# Designing an antibody against a phenylalanine–tRNA ligase domain

The target is the FDX-ACB domain of the phenylalanine–tRNA ligase beta subunit: SKFPSITRDVAMLIDDDVTNATVVALINKKGGAHLRHVQLFDVYNGSHVPAGKKSLAYTLTYQDQNATLVDDDVTTAFEKVLTALTDELGAEIR

The starting binder is an antibody Fv with a heavy and a light chain: VH: EVQLVQSGAEVKKPGSSVKVSCKASGYPFRMYAISWVRQAPGQGLEWMGVIDPGDGDTNYAQKFQGRVTITADESTSTAYMELSSLRSEDTAVYYCARALSVISLNPLYWGQGTLVTVSS VL: NFMLTQPHSVSESPGKTVTISCTRSSGDIAKYYAQWYQQRPGSAPTTVIYENNQRASGVPDRFSGSIDSSSNSASLTISGLKTEDEADYYCQSDDSDKRIIVFGGGTKLTVL

Predicted starting complex, target first:
Amino acid sequence: SKFPSITRDVAMLIDDDVTNATVVALINKKGGAHLRHVQLFDVYNGSHVPAGKKSLAYTLTYQDQNATLVDDDVTTAFEKVLTALTDELGAEIR
Amino acid sequence: EVQLVQSGAEVKKPGSSVKVSCKASGYPFRMYAISWVRQAPGQGLEWMGVIDPGDGDTNYAQKFQGRVTITADESTSTAYMELSSLRSEDTAVYYCARALSVISLNPLYWGQGTLVTVSS
Amino acid sequence: NFMLTQPHSVSESPGKTVTISCTRSSGDIAKYYAQWYQQRPGSAPTTVIYENNQRASGVPDRFSGSIDSSSNSASLTISGLKTEDEADYYCQSDDSDKRIIVFGGGTKLTVL
């Protein structure tokens, strides 16, 4: 594309039984028209993670093929994803 | 591939300051803690402090409190450690190290080290 | 704060097994977990074991880690010793409540 992308990173604590596929599906569903890629970059269930939980972290890449994205619009879209992760999957956003 | 590349060796006079850089690549810089660890010649590893690059929050080992400042610049993915009021016993190799997860402080990846020599 | 105590040196013959101990002076090692780093002369440390028993990428399976709650200690075990294993080994643990980490004093492994 001829327009720059914008990335956002999110980390969460979530129940062990929630799969990566479930999280990615929800992020894509709520991410809006300009979300292009969701990349898991960290999985952790070691020290200081509560029993029955795990830590997952993702990079979300936003891009509009027709225009330069406005940072505030990406933030608004990203906040909808964070709300959905909390409300629908019980995620604790870090 | 996660990489931490540190600035080159330095020779300093007693009483001066040194600032060592640690440029990170291959991961979201703001999401992982960076520690600074030093090793004097023939000695063990000594933790100096840590920064969370996303909010700039730091914690320093008591021995270095008041002399060390750790900072991070998200725009260049670079962490810095500045040590002031240098003495000959500050001669050491200084390492940066990235935490093993977004939650943990514990190091997994190490920089190559920066030799700082303090001599008159 | 706590201390991590390691033997100053250990030695063993090629092909044999060595265990390096690391005792935590306070706070439960099973709560805080332990890491192990290898350092060859003139080189930066590299991670061999993290989170008690997880091998870092590229570390041979002859390296293993464990903890013992009754003695409040961690152990690094290297089987099938090779001359290239000769190095200094450091254990490390944390106290996340205080946001500190502590290294052991290091153990020089000699392969005779």
């Amino acid at each position: 594309s001829k327009f720059p992308s914008i990335t956002r990173d999110v980390a969460m604590l979530i129940d062990d039984d929630v799969t990566n596929a479930t999280v990615v599906a929800l992020i894509n569903k709520k991410g809006g028209a300009h979300l292009r890629h969701v990349q898991l970059f960290d999985v952790y269930n070691g020290s200081h993670v509560p029993a029955g939980k795990k830590s997952l972290a993702y990079t979300l890449t936003y891009q509009d093929q027709n225009a330069t994205l406005v940072d505030d619009d990406v933030t608004t879209a990203f906040e909808k994803v964070l709300t959905a992760l909390t409300d629908e999957l019980g995620a604790e956003i870090r | 591939e996660v990489q931490l590349v540190q600035s080159g060796a330095e020779v300093k006079k007693p009483g001066s300051s040194v600032k060592v850089s640690c440029k990170a690549s291959g991961y979201p810089f703001r999401m992982y803690a960076i520690s600074w660890v030093r090793q004097a010649p023939g000695q063990g590893l000594e933790w100096m402090g840590v920064i969370d690059p996303g909010d700039g929050d730091t914690n320093y080992a008591q021995k270095f409190q008041g002399r060390v400042t750790i900072t991070a610049d998200e725009s260049t993915s670079t962490a810095y450690m500045e040590l002031s009021s240098l003495r000959s016993e500050d001669t050491a190799v200084y390492y940066c190290a990235r935490a093993l997860s977004v939650i943990s402080l514990n190091p997994l990846y190490w920089g190559q080290g920066t030799l700082v020599t303090v001599s008159s | 704060n706590f201390m991590l105590t390691q033997p100053h040196s250990v030695s063993e013959s090629p092909g044999k097994t060595v265990t390096i101990s690391c005792t935590r002076s306070s706070g439960d090692i099973a709560k805080y977990y332990a890491q192990w780093y290898q350092q060859r002369p003139g080189s930066a440390p590299t991670t061999v074991i993290y989170e008690n028993n997880q091998r870092a990428s590229g570390v041979p399976d002859r390296f293993s880690g464990s903890i013992d709650s009754s003695s409040n200690s961690a152990s690094l075990t290297i089987s099938g010793l090779k001359t290239e294993d000769e190095a200094d080994y450091y254990c490390q643990s944390d106290d996340s409540d205080k946001r500190i980490i502590v290294f052991g004093g290091g153990t020089k492994l000699t392969v005779l």

The site on the target includes strands carrying Asp9, Ala11, Phe41, Asp42 and Tyr44, and a loop running from Gly46 to Val49. At the start, CDR-H1 lies against target Phe41, CDR-H3 against target Tyr44, and the light chain meets the loop. Antibody residues are marked heavy or light, and numbering is sequential along each chain.

All structures and outcomes here are computed predictions, with no binding measurements behind them. Each step makes its replacements in the running best, initially the starting design, and is compared with it.

## The heavy loops and the neighbouring CDR-L1

Heavy Asn106 in CDR-H3 only grazes target Ser47. What does heavy Asn106→Tyr do?

Prediction: The design is far inferior by the score and cannot be placed on the target with confidence. There may be too little room for an aromatic ring, but no reliable contacts are available to show it.

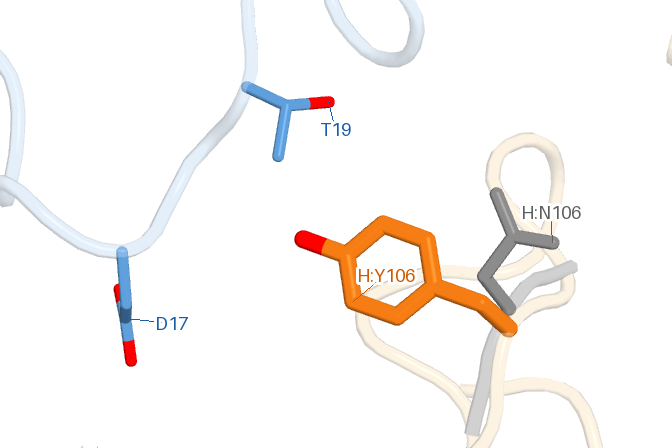
Heavy Asn106→Tyr is shown with the old binder laid onto the new pose, the old side chain gray, the new one orange, and target Asp17 and Thr19 blue. These views use one predicted model apiece and draw its polar contacts as dashes; some don't hold up in repeat predictions, and the text doesn't count them.

Heavy Pro28 rests on target Phe41, and heavy Leu100 on target Tyr44. How does heavy Pro28→Arg + Leu100→Pro fare?

Prediction: Computed affinity falls sharply, and no dependable complex emerges. Arginine brings charge to a nonpolar contact, while proline restricts the CDR-H3 backbone. Either or both could be responsible.

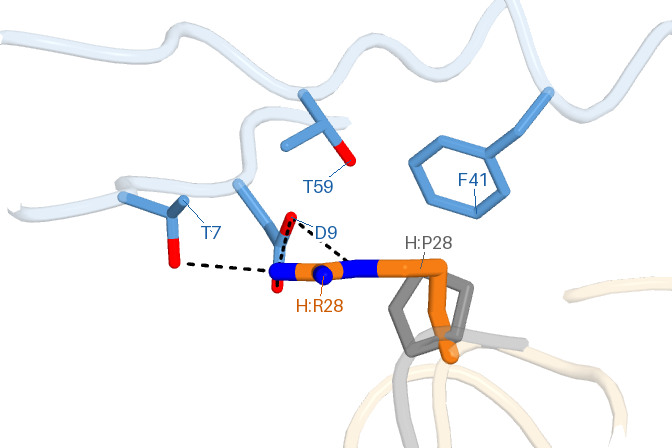
Heavy Pro28→Arg is shown with target Thr7, Asp9, Phe41 and Thr59.

Light Lys31 brushes target Ser47 and His48. What follows when light Lys31→Gln removes its charge?

Prediction: The replacement is tolerated, though not kept. Glutamine brushes the same residues, suggesting that this charge matters little. Heavy Val102 and Ile103 lose some packing at no evident cost.

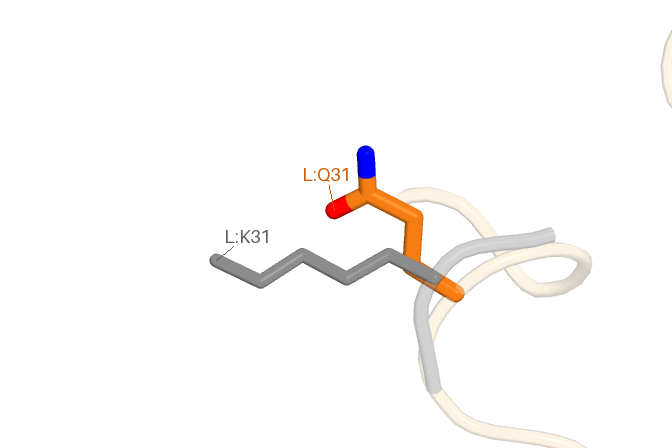
Light Lys31→Gln is shown with no target residue close enough to draw.

Heavy Ser101 lies against target Tyr44. How does the larger polar side chain of heavy Ser101→Asn compare?

Prediction: It is inferior by the score. Asparagine still meets Tyr44, but heavy Leu100 leaves that ring, and heavy Val102 loses its backbone hydrogen bond to target Asp42 and its packing on target Ala57. The added bulk probably displaces its neighbours.

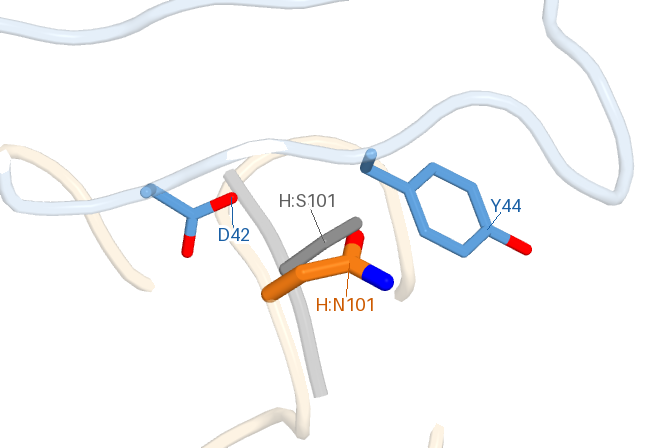
Heavy Ser101→Asn appears beside target Asp42 and Tyr44.

## Around the target's His48 loop and Asp9

Light Tyr33 covers target Gly46 and Ser47. What happens with light Tyr33→Gln?

Prediction: Modelled affinity falls. Glutamine packs against Ser47 and hydrogen-bonds to target Tyr44, but heavy Leu100 loses contact with Tyr44. The hydrogen bonds from heavy Val102 to target Asp42 and from light Asp94 to target His48 also vanish. The new bond seems to come at the expense of established ones.

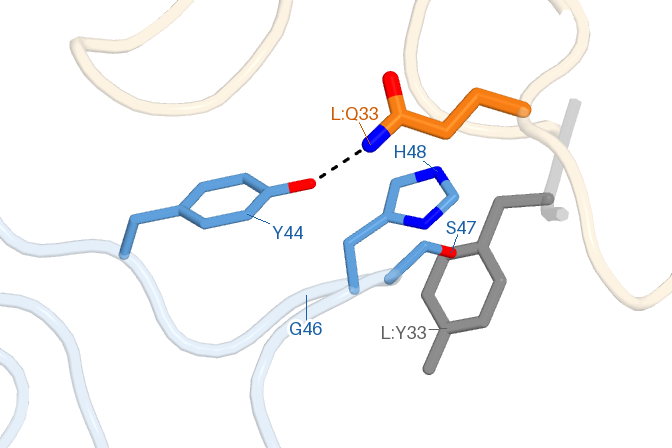
Light Tyr33→Gln is shown with target Tyr44, Gly46, Ser47 and His48.

Light Asp94 in CDR-L3 hydrogen-bonds to target His48. What is the effect of light Asp94→His?

Prediction: The design is level by the score, so aspartate stays. Histidine packs against His48 instead of bonding to it, and heavy Ile103 and Ser104 close in on it too. This packing may offset the contacts that the light chain loses there.

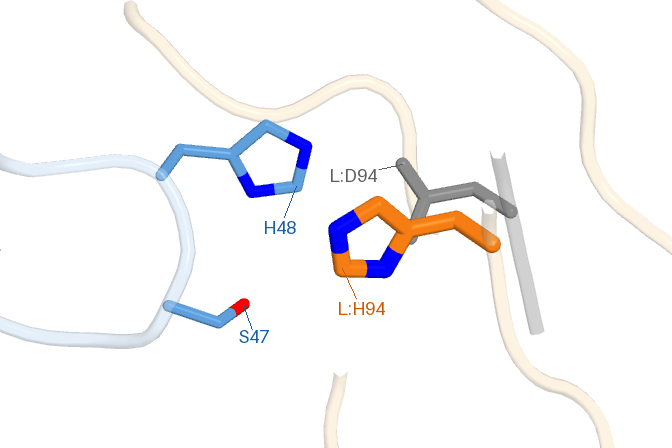
Light Asp94→His appears with target Ser47 and His48.

Heavy Arg30 makes only glancing contact with target Asp9. Where does heavy Arg30→Tyr lead?

Prediction: The replacement is predicted to be damaging. Tyrosine finds no lasting partner, and heavy Met31 leaves target Asp9 and Phe41 while gaining a backbone hydrogen bond to target Arg94. A residue with little contact of its own may still help to position its neighbour.

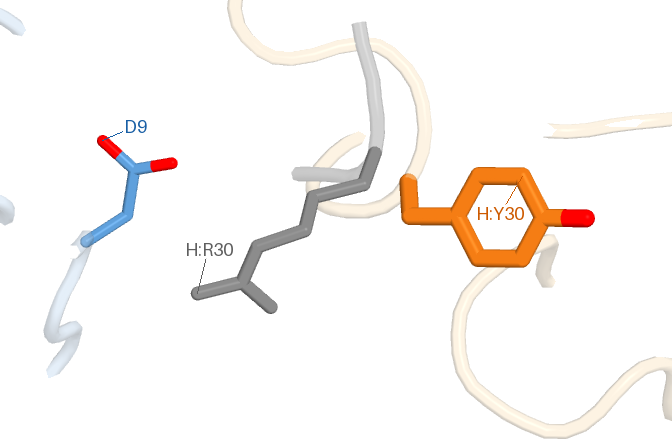
Heavy Arg30→Tyr is drawn with target Asp9.

## CDR-H3 and CDR-L1 around target Tyr44

Heavy Ser104 just reaches target Tyr44. What comes of heavy Ser104→Tyr?

Prediction: Expected affinity falls steeply, and the antibody's placement becomes uncertain. Aromatic rings can stack well when they have space, and this position plausibly has room only for a small side chain.

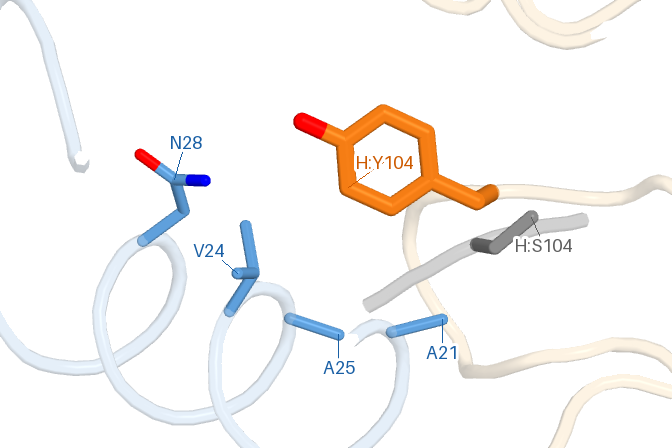
Heavy Ser104→Tyr is shown with target Ala21, Val24, Ala25 and Asn28, the old binder laid onto the new pose.

Heavy Ala99 has no stable contact with the target, while light Tyr33 lies on target Gly46 and Ser47. How does heavy Ala99→Thr + light Tyr33→Gly do?

Prediction: The pair is tolerated but not carried forward. Threonine does not engage the target either, and glycine only skims Ser47. Heavy Tyr32 gains a hydrogen bond to the backbone of target Phe41 while light Ser96 loses its bond to target His48, so gains and losses may cancel.

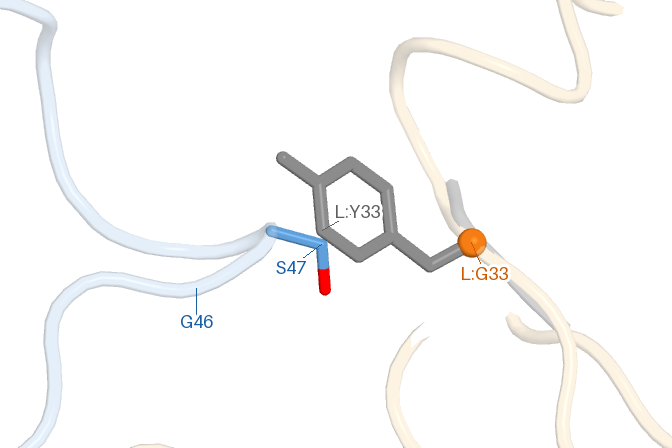
Light Tyr33→Gly is shown with target Gly46 and Ser47.

The running best still has light Tyr33 against target Gly46 and Ser47. What does light Tyr33→Gly do alone?

Prediction: Computed affinity rises, and this becomes the running best. Glycine hardly meets Ser47, but neighbouring light Tyr32 trades its packing on target His48 for a backbone hydrogen bond to it. Having no side chain at position 33 may let CDR-L1 settle in a way that neither tyrosine nor glutamine allows. In the previous step, heavy Ala99→Thr apparently cancelled this benefit.

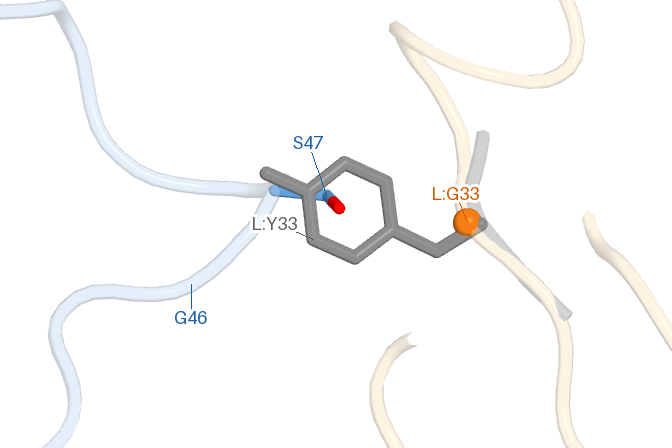
Light Tyr33→Gly appears beside target Gly46 and Ser47.

Heavy Ile103 touches target Tyr44, Ser55 and Arg94, and heavy Ser104 now leans on Tyr44. What about heavy Ile103→Met + Ser104→Ala?

Prediction: The pair is predicted to be advantageous, and both join the running best. Methionine keeps the old contacts and adds target Leu13 and Val49, while alanine meets target Tyr44 and His48. A long, flexible side chain probably reaches further across this largely nonpolar patch, with a small one fitting beside it. Neither replacement can be credited alone.

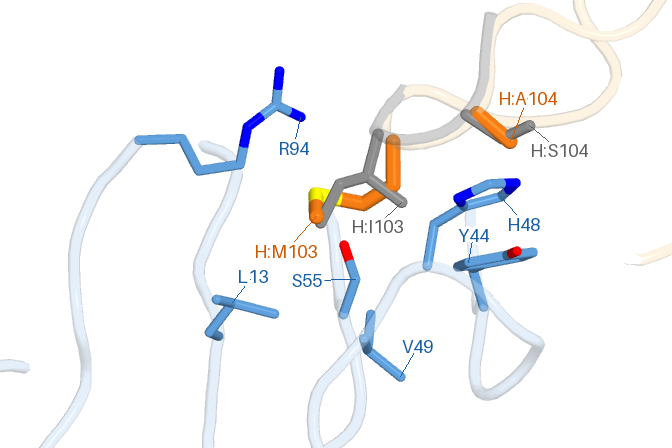
Heavy Ile103→Met + Ser104→Ala is shown among target Leu13, Tyr44, His48, Val49, Ser55 and Arg94.

## CDR-L2, CDR-L3 and the tip of CDR-H3

Light Gln54 in CDR-L2 makes no persistent contact with the target. What does the negative charge of light Gln54→Glu bring?

Prediction: Modelled affinity holds about steady, and glutamine stays. Glutamate also lacks a partner on the target, which probably explains the indifference, despite contact changes at heavy Arg30 and Met103.

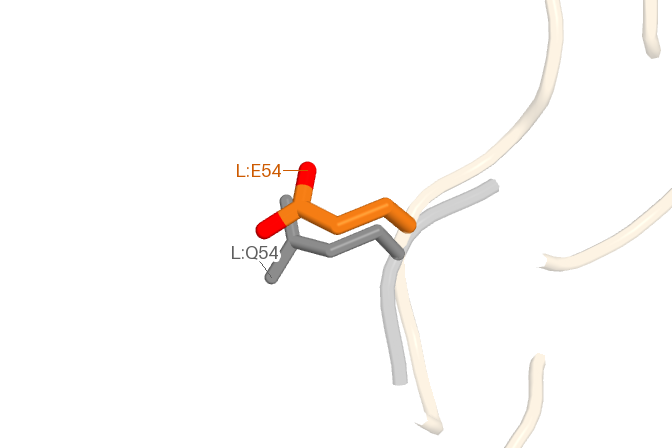
Light Gln54→Glu is shown with no target residue near enough to draw.

Heavy Met103 sits among target Leu13, Tyr44, Val49, Ser55 and Arg94, whereas light Arg99 has no regular contact with the target. How does heavy Met103→Phe + light Arg99→Lys compare?

Prediction: The combination is inferior by the score. Phenylalanine keeps methionine's partners and adds target His48, which heavy Ala104 loses, while lysine does not engage the target. The rigid ring may crowd its neighbour, though this step alone cannot separate the replacements.

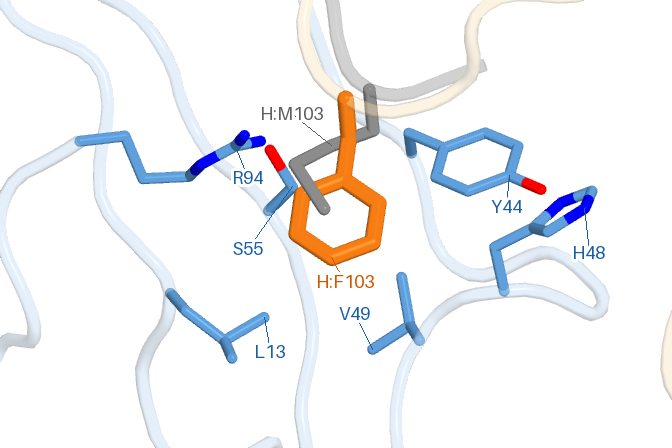
Heavy Met103→Phe appears among target Leu13, Tyr44, His48, Val49, Ser55 and Arg94.

Light Asp94 still hydrogen-bonds to target His48. What results from light Asp94→Gln?

Prediction: The replacement is severely damaging by the score. Glutamine merely grazes target Ser47, and His48 loses this bond, its bond with the light Tyr32 backbone and its packing with heavy Ala104. The longer, neutral side chain seems to supply neither aspartate's bond nor the packing that histidine offered in the starting design.

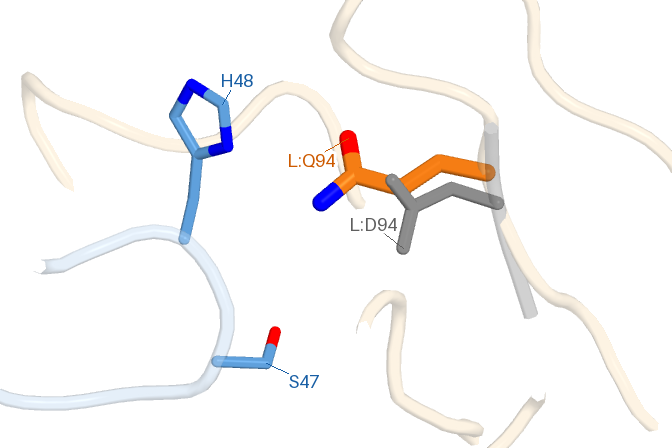
Light Asp94→Gln is drawn with target Ser47 and His48.

## Across the site, from target Phe41 to His48

Heavy Pro28 contacts target Phe41, and heavy Ser101 contacts target Tyr44. What do the larger nonpolar groups of heavy Pro28→Phe + Ser101→Ile do?

Prediction: Expected affinity falls a long way, leaving no trustworthy pose. Together with the earlier replacements at these positions, this suggests limited room, although heavy Pro28 is never changed alone.

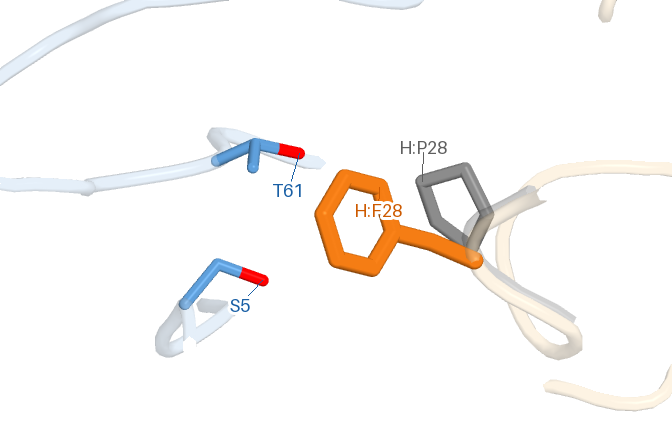
Heavy Pro28→Phe is shown with target Ser5 and Thr61, the old binder laid onto the new pose.

Light Asp94, bonded to target His48, is close to threonine in size. How does light Asp94→Thr fare?

Prediction: It is inferior by the score. Threonine scarcely reaches His48, which bonds to heavy Asn106 instead, and heavy Val102 loses its backbone hydrogen bond to target Asp42. Being short and polar is apparently insufficient if the side chain does not engage the histidine.

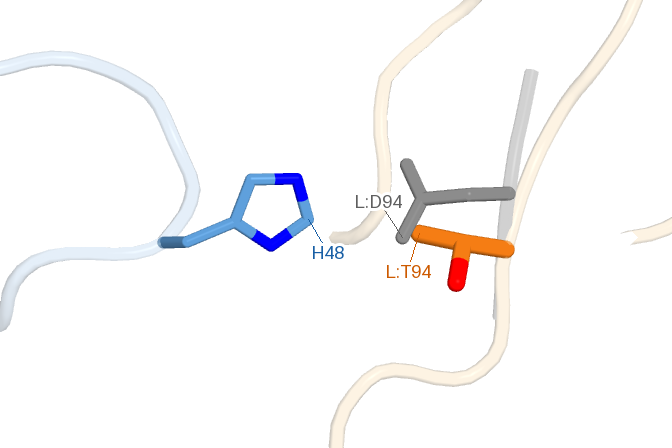
Light Asp94→Thr appears beside target His48.

Light Arg99 has no lasting partner on the target. What does light Arg99→Lys do by itself?

Prediction: The design is slightly superior by the score and becomes the running best. Lysine has no such partner either, but heavy Ser101 gains a hydrogen bond to target Asp42, so any benefit is probably indirect. This also points to heavy Met103→Phe as the liability in the earlier pairing.

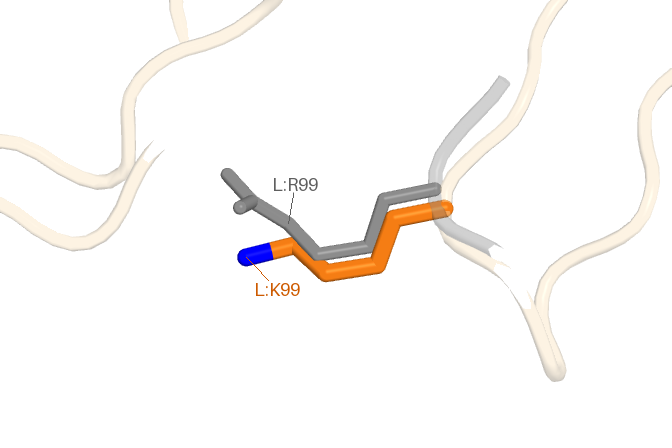
Light Arg99→Lys is shown with no target residue within drawing range.

Heavy Tyr32 presses against target Phe41 and Asp42 and hydrogen-bonds to the latter. What follows from heavy Tyr32→Asn?

Prediction: Computed affinity falls greatly, so tyrosine stays. Asparagine hardly reaches either residue, and heavy Ser101 loses its bond to Asp42. A new salt bridge between heavy Arg30 and target Asp9 does not compensate. Tyrosine likely suits this spot by offering both a ring for packing and a hydroxyl for the carboxylate.

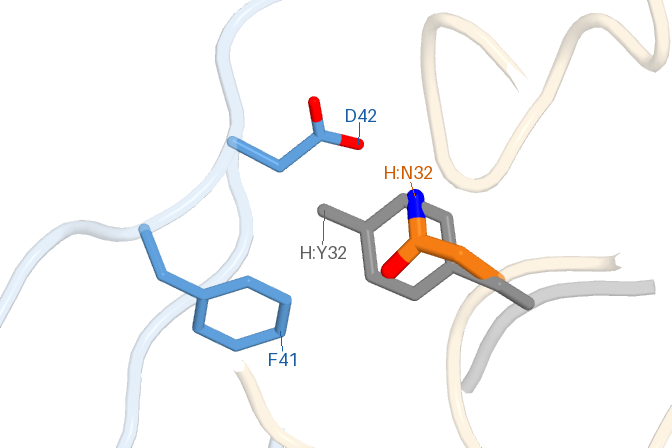
Heavy Tyr32→Asn is drawn with target Phe41 and Asp42.

## The whole interface

The overall best design carries heavy Ile103→Met + Ser104→Ala and light Tyr33→Gly + Arg99→Lys. It is far superior to the start by the score, and its interface is predicted with confidence.

Its sequence is: VH: EVQLVQSGAEVKKPGSSVKVSCKASGYPFRMYAISWVRQAPGQGLEWMGVIDPGDGDTNYAQKFQGRVTITADESTSTAYMELSSLRSEDTAVYYCARALSVMALNPLYWGQGTLVTVSS VL: NFMLTQPHSVSESPGKTVTISCTRSSGDIAKYGAQWYQQRPGSAPTTVIYENNQRASGVPDRFSGSIDSSSNSASLTISGLKTEDEADYYCQSDDSDKKIIVFGGGTKLTVL

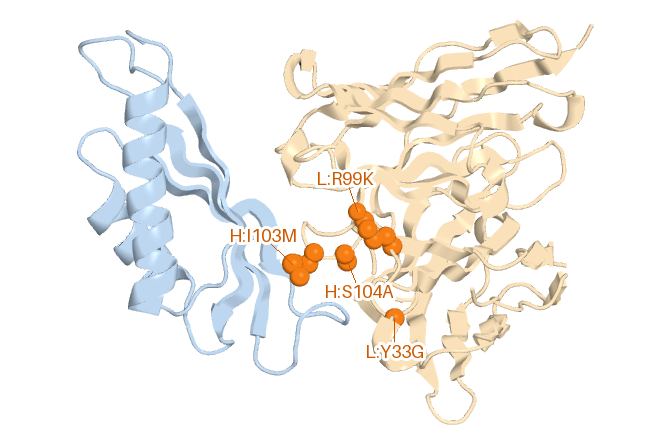
The whole final complex shows the target in pale blue and the binder in pale orange, with side chains that differ from the start as orange spheres.

Over the target's strands, the predictions favor keeping the ring and hydroxyl of heavy Tyr32 at target Phe41 and Asp42, with nonpolar heavy Pro28 and Met31 alongside. Around target Tyr44 they favor heavy Leu100, a small polar heavy Ser101 and a hydrogen-bonding light Glu51, with heavy Val102 against target Asp42 and Ala57. Flexible heavy Met103 paired with small heavy Ala104 extends the packing to target Leu13, His48 and Val49.

At the target's loop, the predictions favor holding His48 through light Asp94 and the backbone of light Tyr32, with glycine at light position 33. Lysine at light position 99 adds a slight, apparently indirect benefit. They argue against aromatic bulk at heavy positions 30, 104, 106 and probably 103, larger side chains at heavy position 101, shortening heavy Tyr32 to asparagine, and replacements of light Asp94 that let go of target His48.